A binder for this site had to cover a patchwork: greasy and aromatic side chains on a set of strands, backbone groups available for hydrogen bonding, and a rim carrying both positive and negative charges. The target was a 3-keto-disaccharide hydrolase domain-containing protein, possibly just one domain of it.

Target sequence: MTVTAGGGDIVSREQFNDFLLHLEFMTPDMPDATGQAKGNSGVFPQGRYEIQVLDSYGIDVPGMGDCGAIYNQFASLVNACKPPLEWQTYDAIFRAARVGESGEIEENARVTVLQNGIVIQNNVQMLGATGGATDEGAAEPGPLRLQDHGNPVKYRNIWLYRFR

The starting design, a 70-residue minibinder: MRYFDFFKIANGLVFNDDDDDEFDDDELDEIVDDIFEDLEDANIPFSNEDTRNTLKALLSEYIERFREEN

Modelled complex:
């Protein structure tokens, strides 16, 4: 499965709250691109929270926009990236936000992310929806979304275990 | 926008927000083992044994999240 530039995001028909996710991604070879123009995509639990996909191979200190970041909220603990044209894994444990009877958020959503088997996000409490979110809902289930950001990132072996 | 269906979705334990009961270590291990057994029964591949073991440890932390205070 390949994200096609201008083809739009790829979105699951099923919707989820709490889950274990596995996927594999491959960034394209873009030797003339830099920064956010280089192998950019994103994995969005519930369409609300971005786990960044980027060619960040070789970055010493990952920032909040680098691969594996919770976009603009939490940088990856380490740079676990492989080079472009190599298959990489994300394994994620996602817990949706908890909302009380009045509709107020009682607990923000949490995520753990492994990149290539290395913990890069450890049960972080996210600050709310990231930029580019489908919506800012909290109580409702949401799909898995794979972002079209103009770069042909490939995905394969996408599977999910639902907790609820 | 393009839609896809997951090739493999497993369904397992339901975590209730209202559950007051704590799980002891044996119960947590059994829950985690049941999750991975369900994944194997669904023929869902894992990348390697080290990743699986790391995920089992981290899933225990999620199941226990309300047992520990900051």
């Amino acid at each position: 499965m390949t994200v096609t530039a201008g083809g739009g995001d790829i979105v699951s028909r099923e919707q989820f709250n709490d889950f274990l996710l596995h996927l594999e991604f491959m960034t394209p070879d873009m030797p003339d691109a830099t920064g956010q123009a280089k192998g950019n995509s994103g994995v969005f639990p519930q369409g609300r929270y971005e786990i960044q996909v980027l060619d960040s191979y070789g970055i010493d200190v990952p920032g909040m926009g680098d691969c594996g970041a919770i976009y603009n909220q939490f940088a990856s603990l380490v740079n676990a990236c492989k080079p472009p044209l190599e298959w990489q894994t994300y394994d994620a444990i996602f817990r949706a936000a908890r909302v009380g009877e009045s509709g107020e958020i009682e607990e923000n959503a949490r995520v753990t992310v492994l990149q290539n088997g290395i913990v890069i996000q450890n049960n972080v409490q996210m600050l709310g929806a990231t930029g580019g979110a489908t919506d800012e809902g909290a109580a409702e289930p949401g799909p898995l979304r794979l972002q079209d950001h103009g770069n042909p990132v490939k995905y394969r072996n996408i599977w999910l275990y639902r907790f609820r | 926008m393009r839609y896809f269906d997951f090739f493999k979705i497993a369904n397992g334990l339901v975590f209730n927000d209202d559950d007051d009961d704590e799980f002891d270590d044996d119960e947590l291990d059994e829950i985690v083992d049941d999750i991975f057994e369900d994944l194997e029964d669904a023929n869902i591949p894992f990348s390697n044994e080290d990743t699986r073991n790391t995920l089992k440890a981290l899933l225990s932390e999620y199941i226990e999240r309300f047992r520990e205070e900051n």

The binder laid its N-terminal loop along target residues 9 to 13, paired a short strand with target residues 158 to 162, and set two helices against the neighbouring surface. Every structure and outcome here was computed by a prediction model, and none was tested by experiment. At each step a script mutated the best binder so far, called the template, and the variant was compared with it.

The first step was E61->L/F66->H, both in the binder's second helix. E61 had only grazed target N123, and F66 had no lasting contact. Predicted affinity improved, and the variant became the template. L61 made no steady contact, but H66 lay against target R95 and hydrogen-bonded to it and to N123. A polar ring plausibly suited this polar rim, though the two mutations were not tested apart.

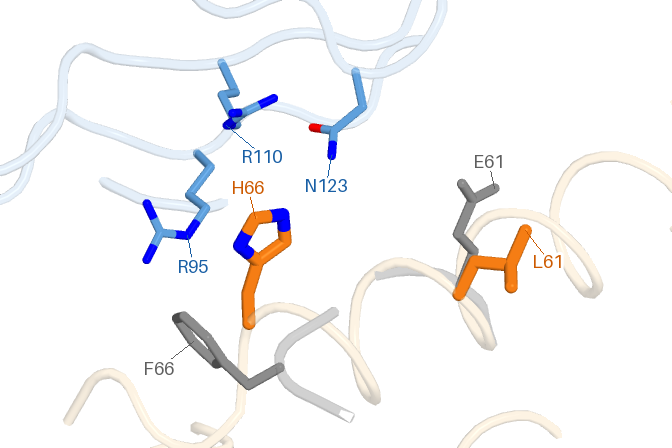
E61->L/F66->H near target R95, R110 and N123, with the old binder laid onto the new pose, old side chains gray, new ones orange and target residues blue. Here and below, any dashes link polar atoms that lie close in one sampled model; the description keeps to bonds found in a majority of the models.

Next came I35->L/F46->L. I35, in the first helix, had packed against target Y161, and F46, in a loop, against target W159. The swap gave a weaker predicted binder, and the template stayed. The model could not place the variant with confidence, so there were no new contacts to read. Altering two supports of this aromatic pair at once may have been too much.

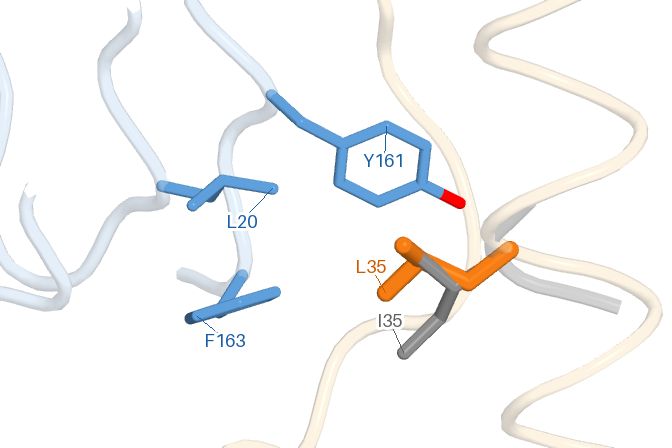
I35->L beside target L20, Y161 and F163.

F7->K/A10->E put charges into the binder's strand. F7 had made a backbone hydrogen bond to target I158, while A10 bonded to the backbone of L160 and R162 and touched Y161. The modelled hold loosened, and the pair was set aside. No reliable pose emerged. As the strand then lay, glutamate may have fitted poorly in alanine's small space against Y161.

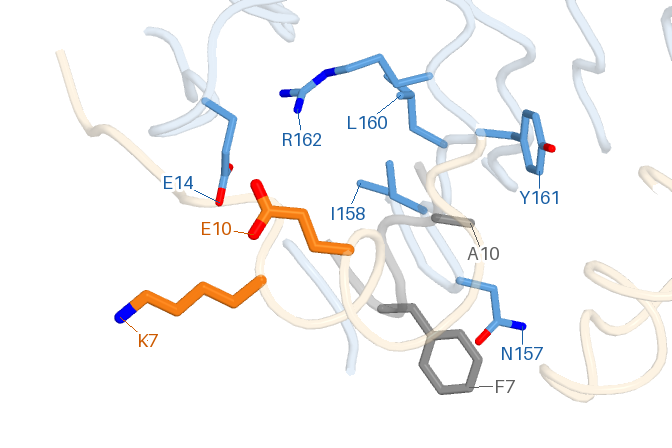
F7->K/A10->E laid onto the earlier pose, near target E14, I158, L160, Y161 and R162.

L55->W/H66->W brought two large rings into the second helix, where L55 had rested on target D91 and L114, and H66 had bonded to R95 and N123. The prediction was weaker binding, so the template was unchanged. The variant's placement was uncertain, but tryptophan could easily have crowded the space that leucine filled.

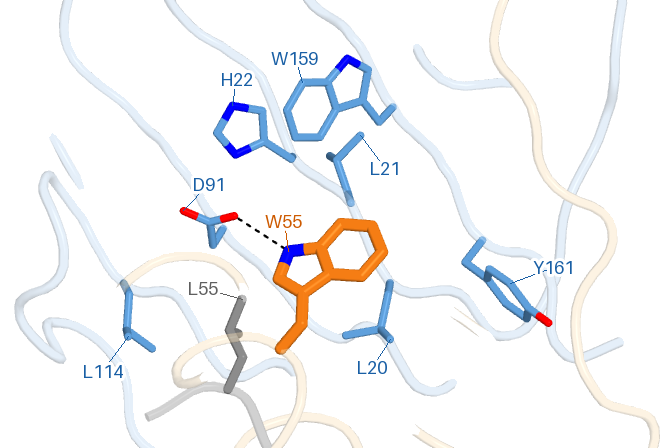
L55->W among target L20, H22, D91, L114 and W159.

The following step, K8->I/H66->F, replaced a strand lysine whose backbone bonded to target L160, and traded the histidine at target R95 and N123 for the original phenylalanine. Computed affinity rose, and both mutations were carried forward. I8 packed on target E14 and F16, and F66 on D18, I93, F94, R95 and F163.

The strand had also slipped by one residue, so that binder F7 and I9 now bonded to target L160. Side chains alternate sides along a strand, so such a change of register alters what each one faces. Isoleucine probably suited the spot beside target F16, although the gain belonged to the pair.

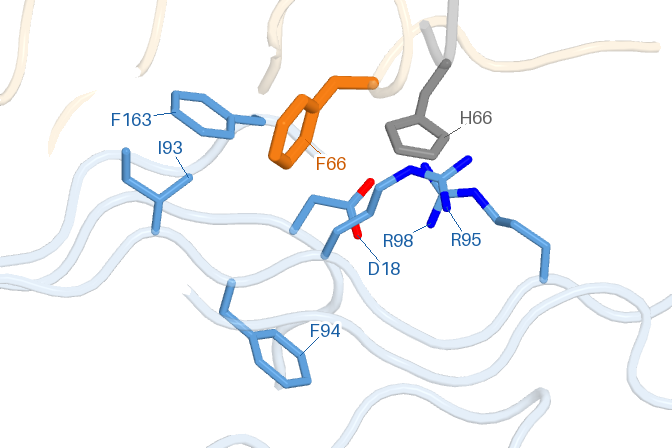
H66->F near target D18, I93, F94, R95 and F163, with the old binder laid onto the new pose.

I9->V/L59->I was conservative. In the strand, I9 had bonded to the backbone of target L160 and R162 and packed on Y161; in the second helix, L59 touched target I93 and F163. The variant was expected to bind less well and was dropped. Both new side chains kept those partners, but V9 lacked the bond to R162, and binder Y62 moved from target N122 and N123 to D18 and R95. These changes pointed to no clear cause.

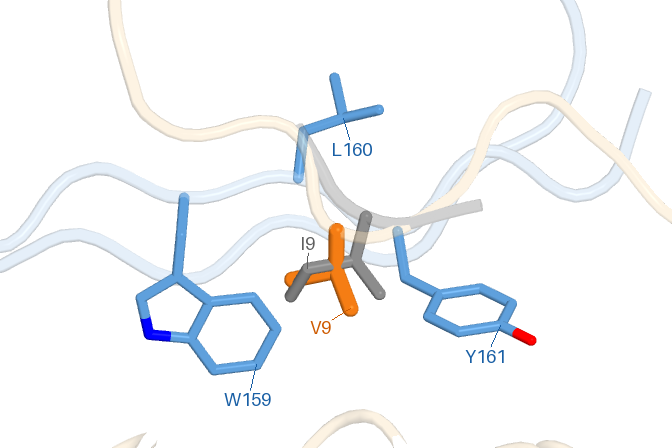
I9->V beside target W159, L160 and Y161.

Y3->I/F6->T removed two rings from the N-terminal loop. Y3 had lain on target V11 and R13, and F6 in a pocket formed by target S12, F16, L144, I158, W159 and L160. The predicted grip slackened, and the template stood. I3 retained only R13, and T6 had no steady partner. Threonine was probably too small and polar for this largely hydrophobic pocket.

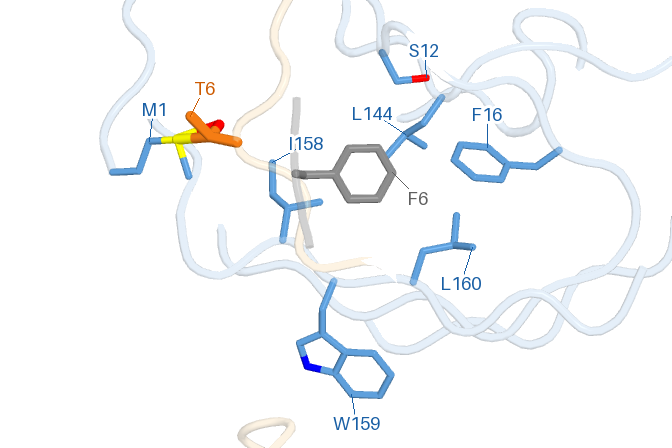
F6->T among target S12, F16, L144, I158 and L160.

L59->W/R65->E returned to the second helix. L59 had packed on target I93 and F163, while R65 formed a salt bridge with target E107 and contacted R95, despite like charges there and at R110. Binding was predicted to be far weaker, and neither mutation was kept. With no trustworthy pose, the cause stayed open: tryptophan may have been too bulky, or glutamate may have been repelled by E107.

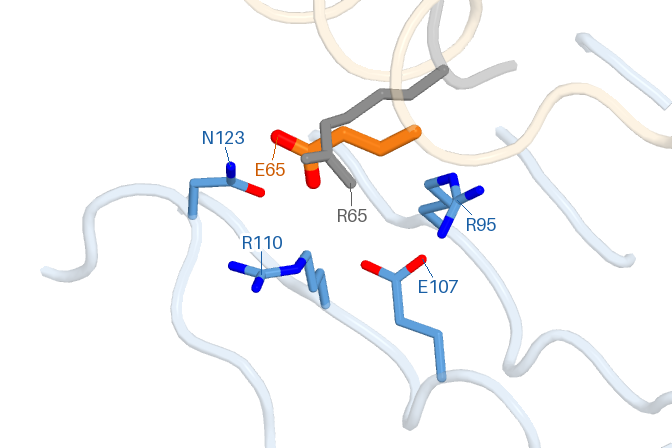
R65->E laid onto the earlier pose, near target R95, E107, R110 and N123.

L39->F/Y62->L changed one residue in each helix. L39 had touched target W159 and Y161, and Y62 had hydrogen-bonded to target N122 and packed on N123. Predicted affinity fell, leaving the template in place. F39 reached L20 and kept Y161 but lost W159, while L62 touched I93 and N123 with no hydroxyl to offer N122. Either loss could have contributed.

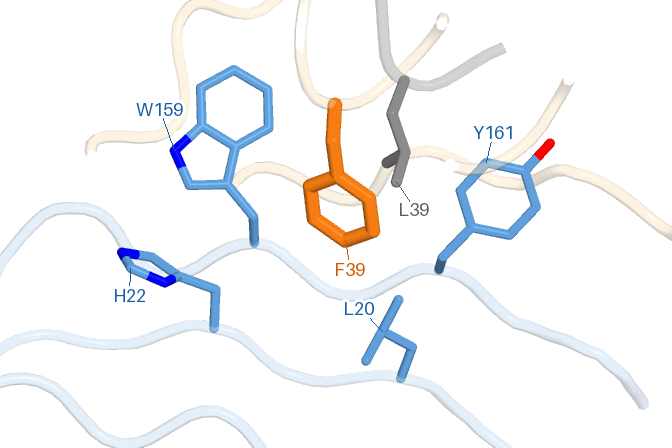
L39->F near target L20, H22, W159 and Y161.

I8->L/L13->M altered the strand residue resting on target E14 and F16, and a loop residue that packed on and backbone-bonded to target F163. The result was a weaker binder in the model, and it was discarded. M13 made no steady contact. L8 bonded to target L160 as the strand slid back to its original register. Since lysine and leucine both gave that arrangement, isoleucine's strand-favoring branched shape may have mattered more than hydrophobicity alone.

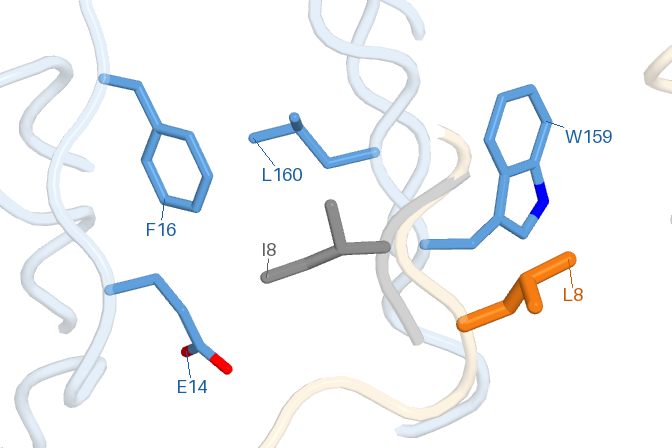
I8->L near target E14, F16, W159 and L160.

F7->K/A10->E was then tried again, now on the shifted strand. Here F7 packed on target W159 and backbone-bonded to L160, and A10 touched Y161. The computed hold tightened, and this variant became the template. K7 preserved both of phenylalanine's contacts, as lysine's long hydrocarbon stem can lie on a ring, and E10 formed a salt bridge with target R162. The same pair had scored as a loss earlier, so the new register had probably given these charges better surroundings.

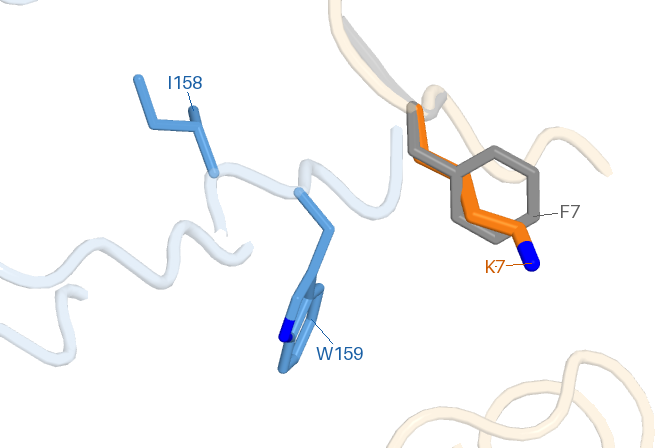
F7->K beside target I158 and W159.

In F4->S/F66->H, the outgoing residues were both aromatic. F4, in the N-terminal loop, had packed on target I10 and I158, and F66 had covered the patch around target I93, R95 and F163. Weaker binding was predicted, and the template was retained. S4 made only backbone bonds, to V11 and R13, and H66 returned to R95 and N123. Histidine had been part of an earlier gain, but here the polar replacements probably gave up too much hydrophobic contact.

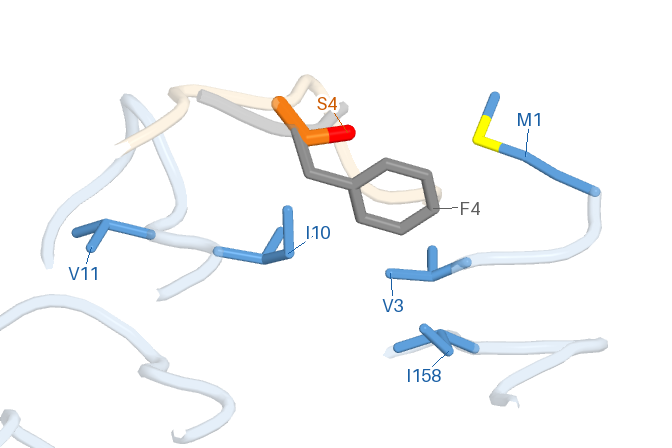
F4->S near target M1, V3, I10, V11 and I158.

L55->A/E69->G trimmed two side chains. L55 had packed on target D91, I93 and L114, whereas E69, near the binder's end, only brushed target R98 and R164. Modelled affinity dropped sharply, and the variant was rejected. The binder shifted, with A55 barely reaching L20 and W159, G69 making no lasting contact, and binder D38 losing target Y161. Lost packing at position 55 seemed the likelier cause. With the tryptophan result, this suggested a need for a medium-sized side chain.

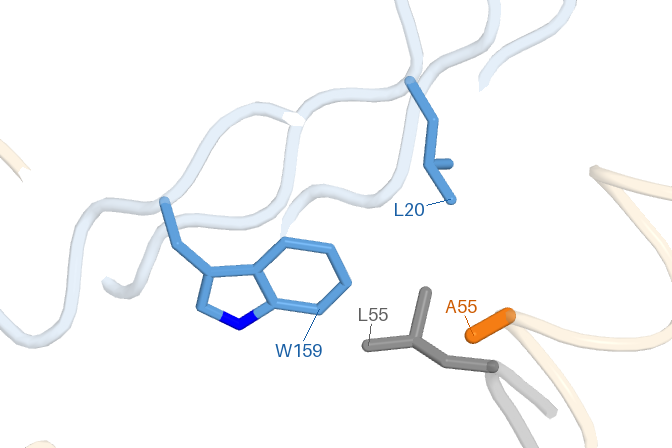
L55->A near target L20 and W159, with the old binder laid onto the new pose.

F6->W/F66->I revisited the pocket lined by target F16, L144, I158 and L160, along with the ring lying on target I93, R95 and F163. The variant came out a far weaker predicted binder and was not kept. W6 still touched L144 and I158 but left F16 and L160 for I10, V11 and L146, and I66 only skimmed D18 and R98. The larger ring may have seated poorly, and isoleucine apparently could not replace a broad flat surface.

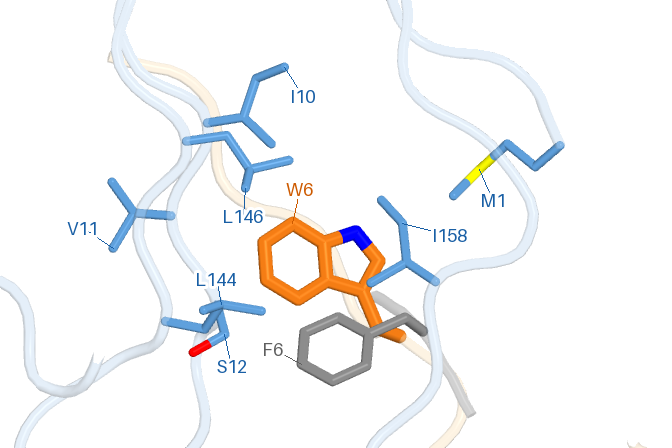
F6->W among target I10, V11, S12, L144, L146 and I158.

I9->V/N11->S acted on the strand and the loop just beyond it. I9 had packed on target W159 and Y161 and bonded to the backbone of L160 and R162, while N11 scarcely met Y161 and R162. The predicted hold grew tighter, and both mutations entered the template. V9 kept its backbone bonds and Y161. S11 hydrogen-bonded to Y161 and the R162 backbone, and packed on Y161 and F163. Valine had appeared in a losing pair before, so the close fit of the small serine was the more plausible explanation, though it was not isolated.

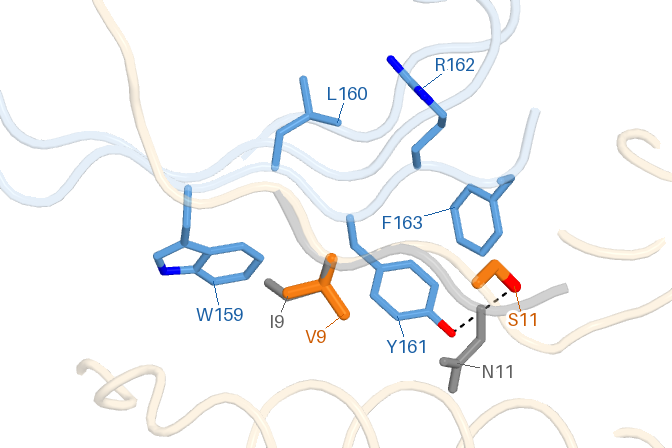
I9->V/N11->S along target W159, L160, Y161, R162 and F163.

D17->E/T51->L replaced a loop aspartate with no stable contact and a second-helix threonine that touched target G117. The model indicated weaker binding, and the template remained. E17 also found no partner. L51 packed on target L20, D91, I93 and L114, but binder L55 lost D91 and L114, and binder L59 lost I93. The new leucine seemed to displace existing packing instead of adding to it.

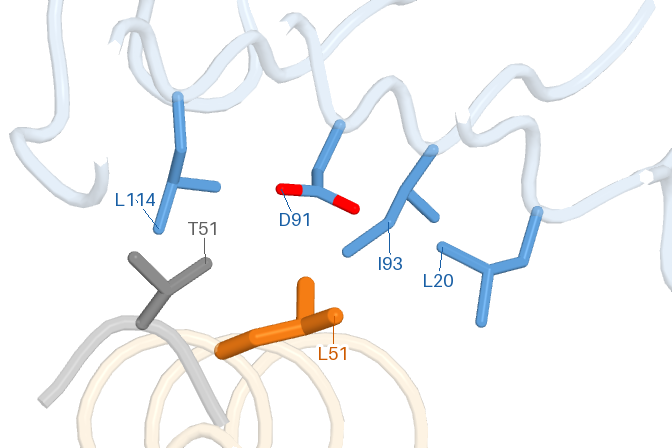
T51->L near target L20, D91, I93 and L114, with the old binder laid onto the new pose.

L39->I/F46->L changed the first-helix residue on target W159 and Y161, and a loop residue that by now had no steady contact. Predicted affinity increased, making this the template. I39 kept both aromatic partners, and L46 remained out of steady contact. The pose shifted, with binder F4 moving from target V11, S12 and L144 to M1 and V3. The mutated residues' contacts did not explain the gain, which may have come from how the whole binder settled.

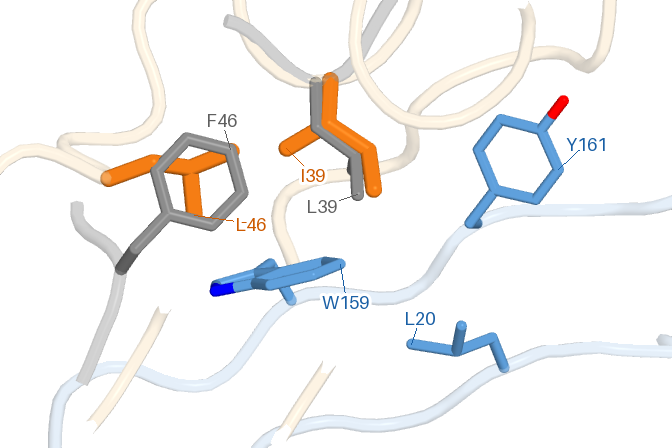
L39->I/F46->L, with target L20, W159 and Y161 drawn.

Y3->E/T51->L replaced the loop tyrosine on target V11 and R13, and a threonine that had lost its target contact. Binding was expected to be much weaker, and the variant was dropped. E3 formed a salt bridge with R13 but gave up V11, L51 touched target D91, and the pose moved again. The salt bridge evidently did not offset the other changes. Both replacements of Y3 had lost V11, and both variants with L51 had fared worse, so either mutation could have been responsible.

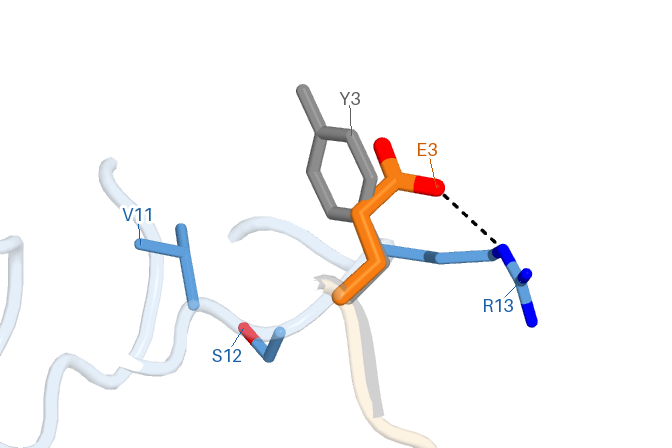
Y3->E near target V11, S12 and R13.

The best design overall was the one produced by L39->I/F46->L: MRYFDFKIVESGLVFNDDDDDEFDDDELDEIVDDIFEDIEDANIPLSNEDTRNTLKALLSLYIERFREEN

It carried F7->K/K8->I/I9->V/A10->E/N11->S/L39->I/F46->L/E61->L. Its interface was modelled with confidence, and it was predicted to bind far better than the starting design.

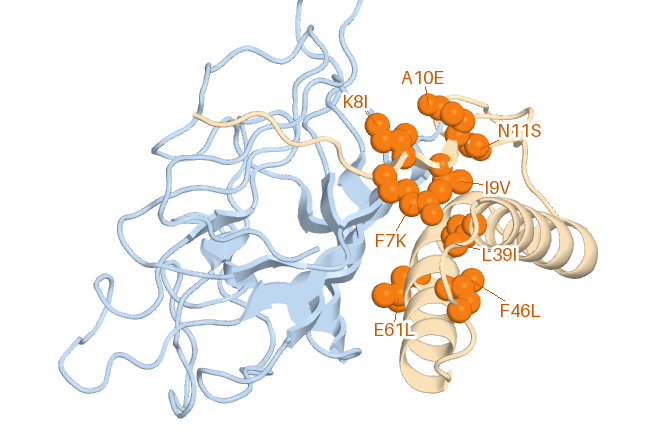
The final complex, with the target pale blue, the binder pale orange and side chains that differ from the start as orange spheres.

The predictions favored a binder strand paired with the backbone of target L160 and R162. Along it they favored isoleucine at binder position 8 beside target F16, a long side chain at 7 over W159, an acid at 10 for R162, and a small hydrogen-bonding residue at 11 against Y161. In the loop before it, they favored binder Y3 on target V11 and R13, F4 on I10, and F6 in the pocket of L144, I158 and L160.

On the helices, the preference was for medium aliphatic side chains: binder I35 and I39 on target Y161, and L55 and L58 across L20, W159, I93 and L114. Binder Y62 covered target I93 and F163 in the final pose, where F66 no longer made a steady contact.

The predictions argued against shrinking binder positions 4, 6 and 55, forcing tryptophan into 6, 55 or 59, placing leucine at 51, and disturbing the strand's register. Because every step changed two residues, each of these preferences remained an inference, and a charge pattern favored in one register was disfavored in another.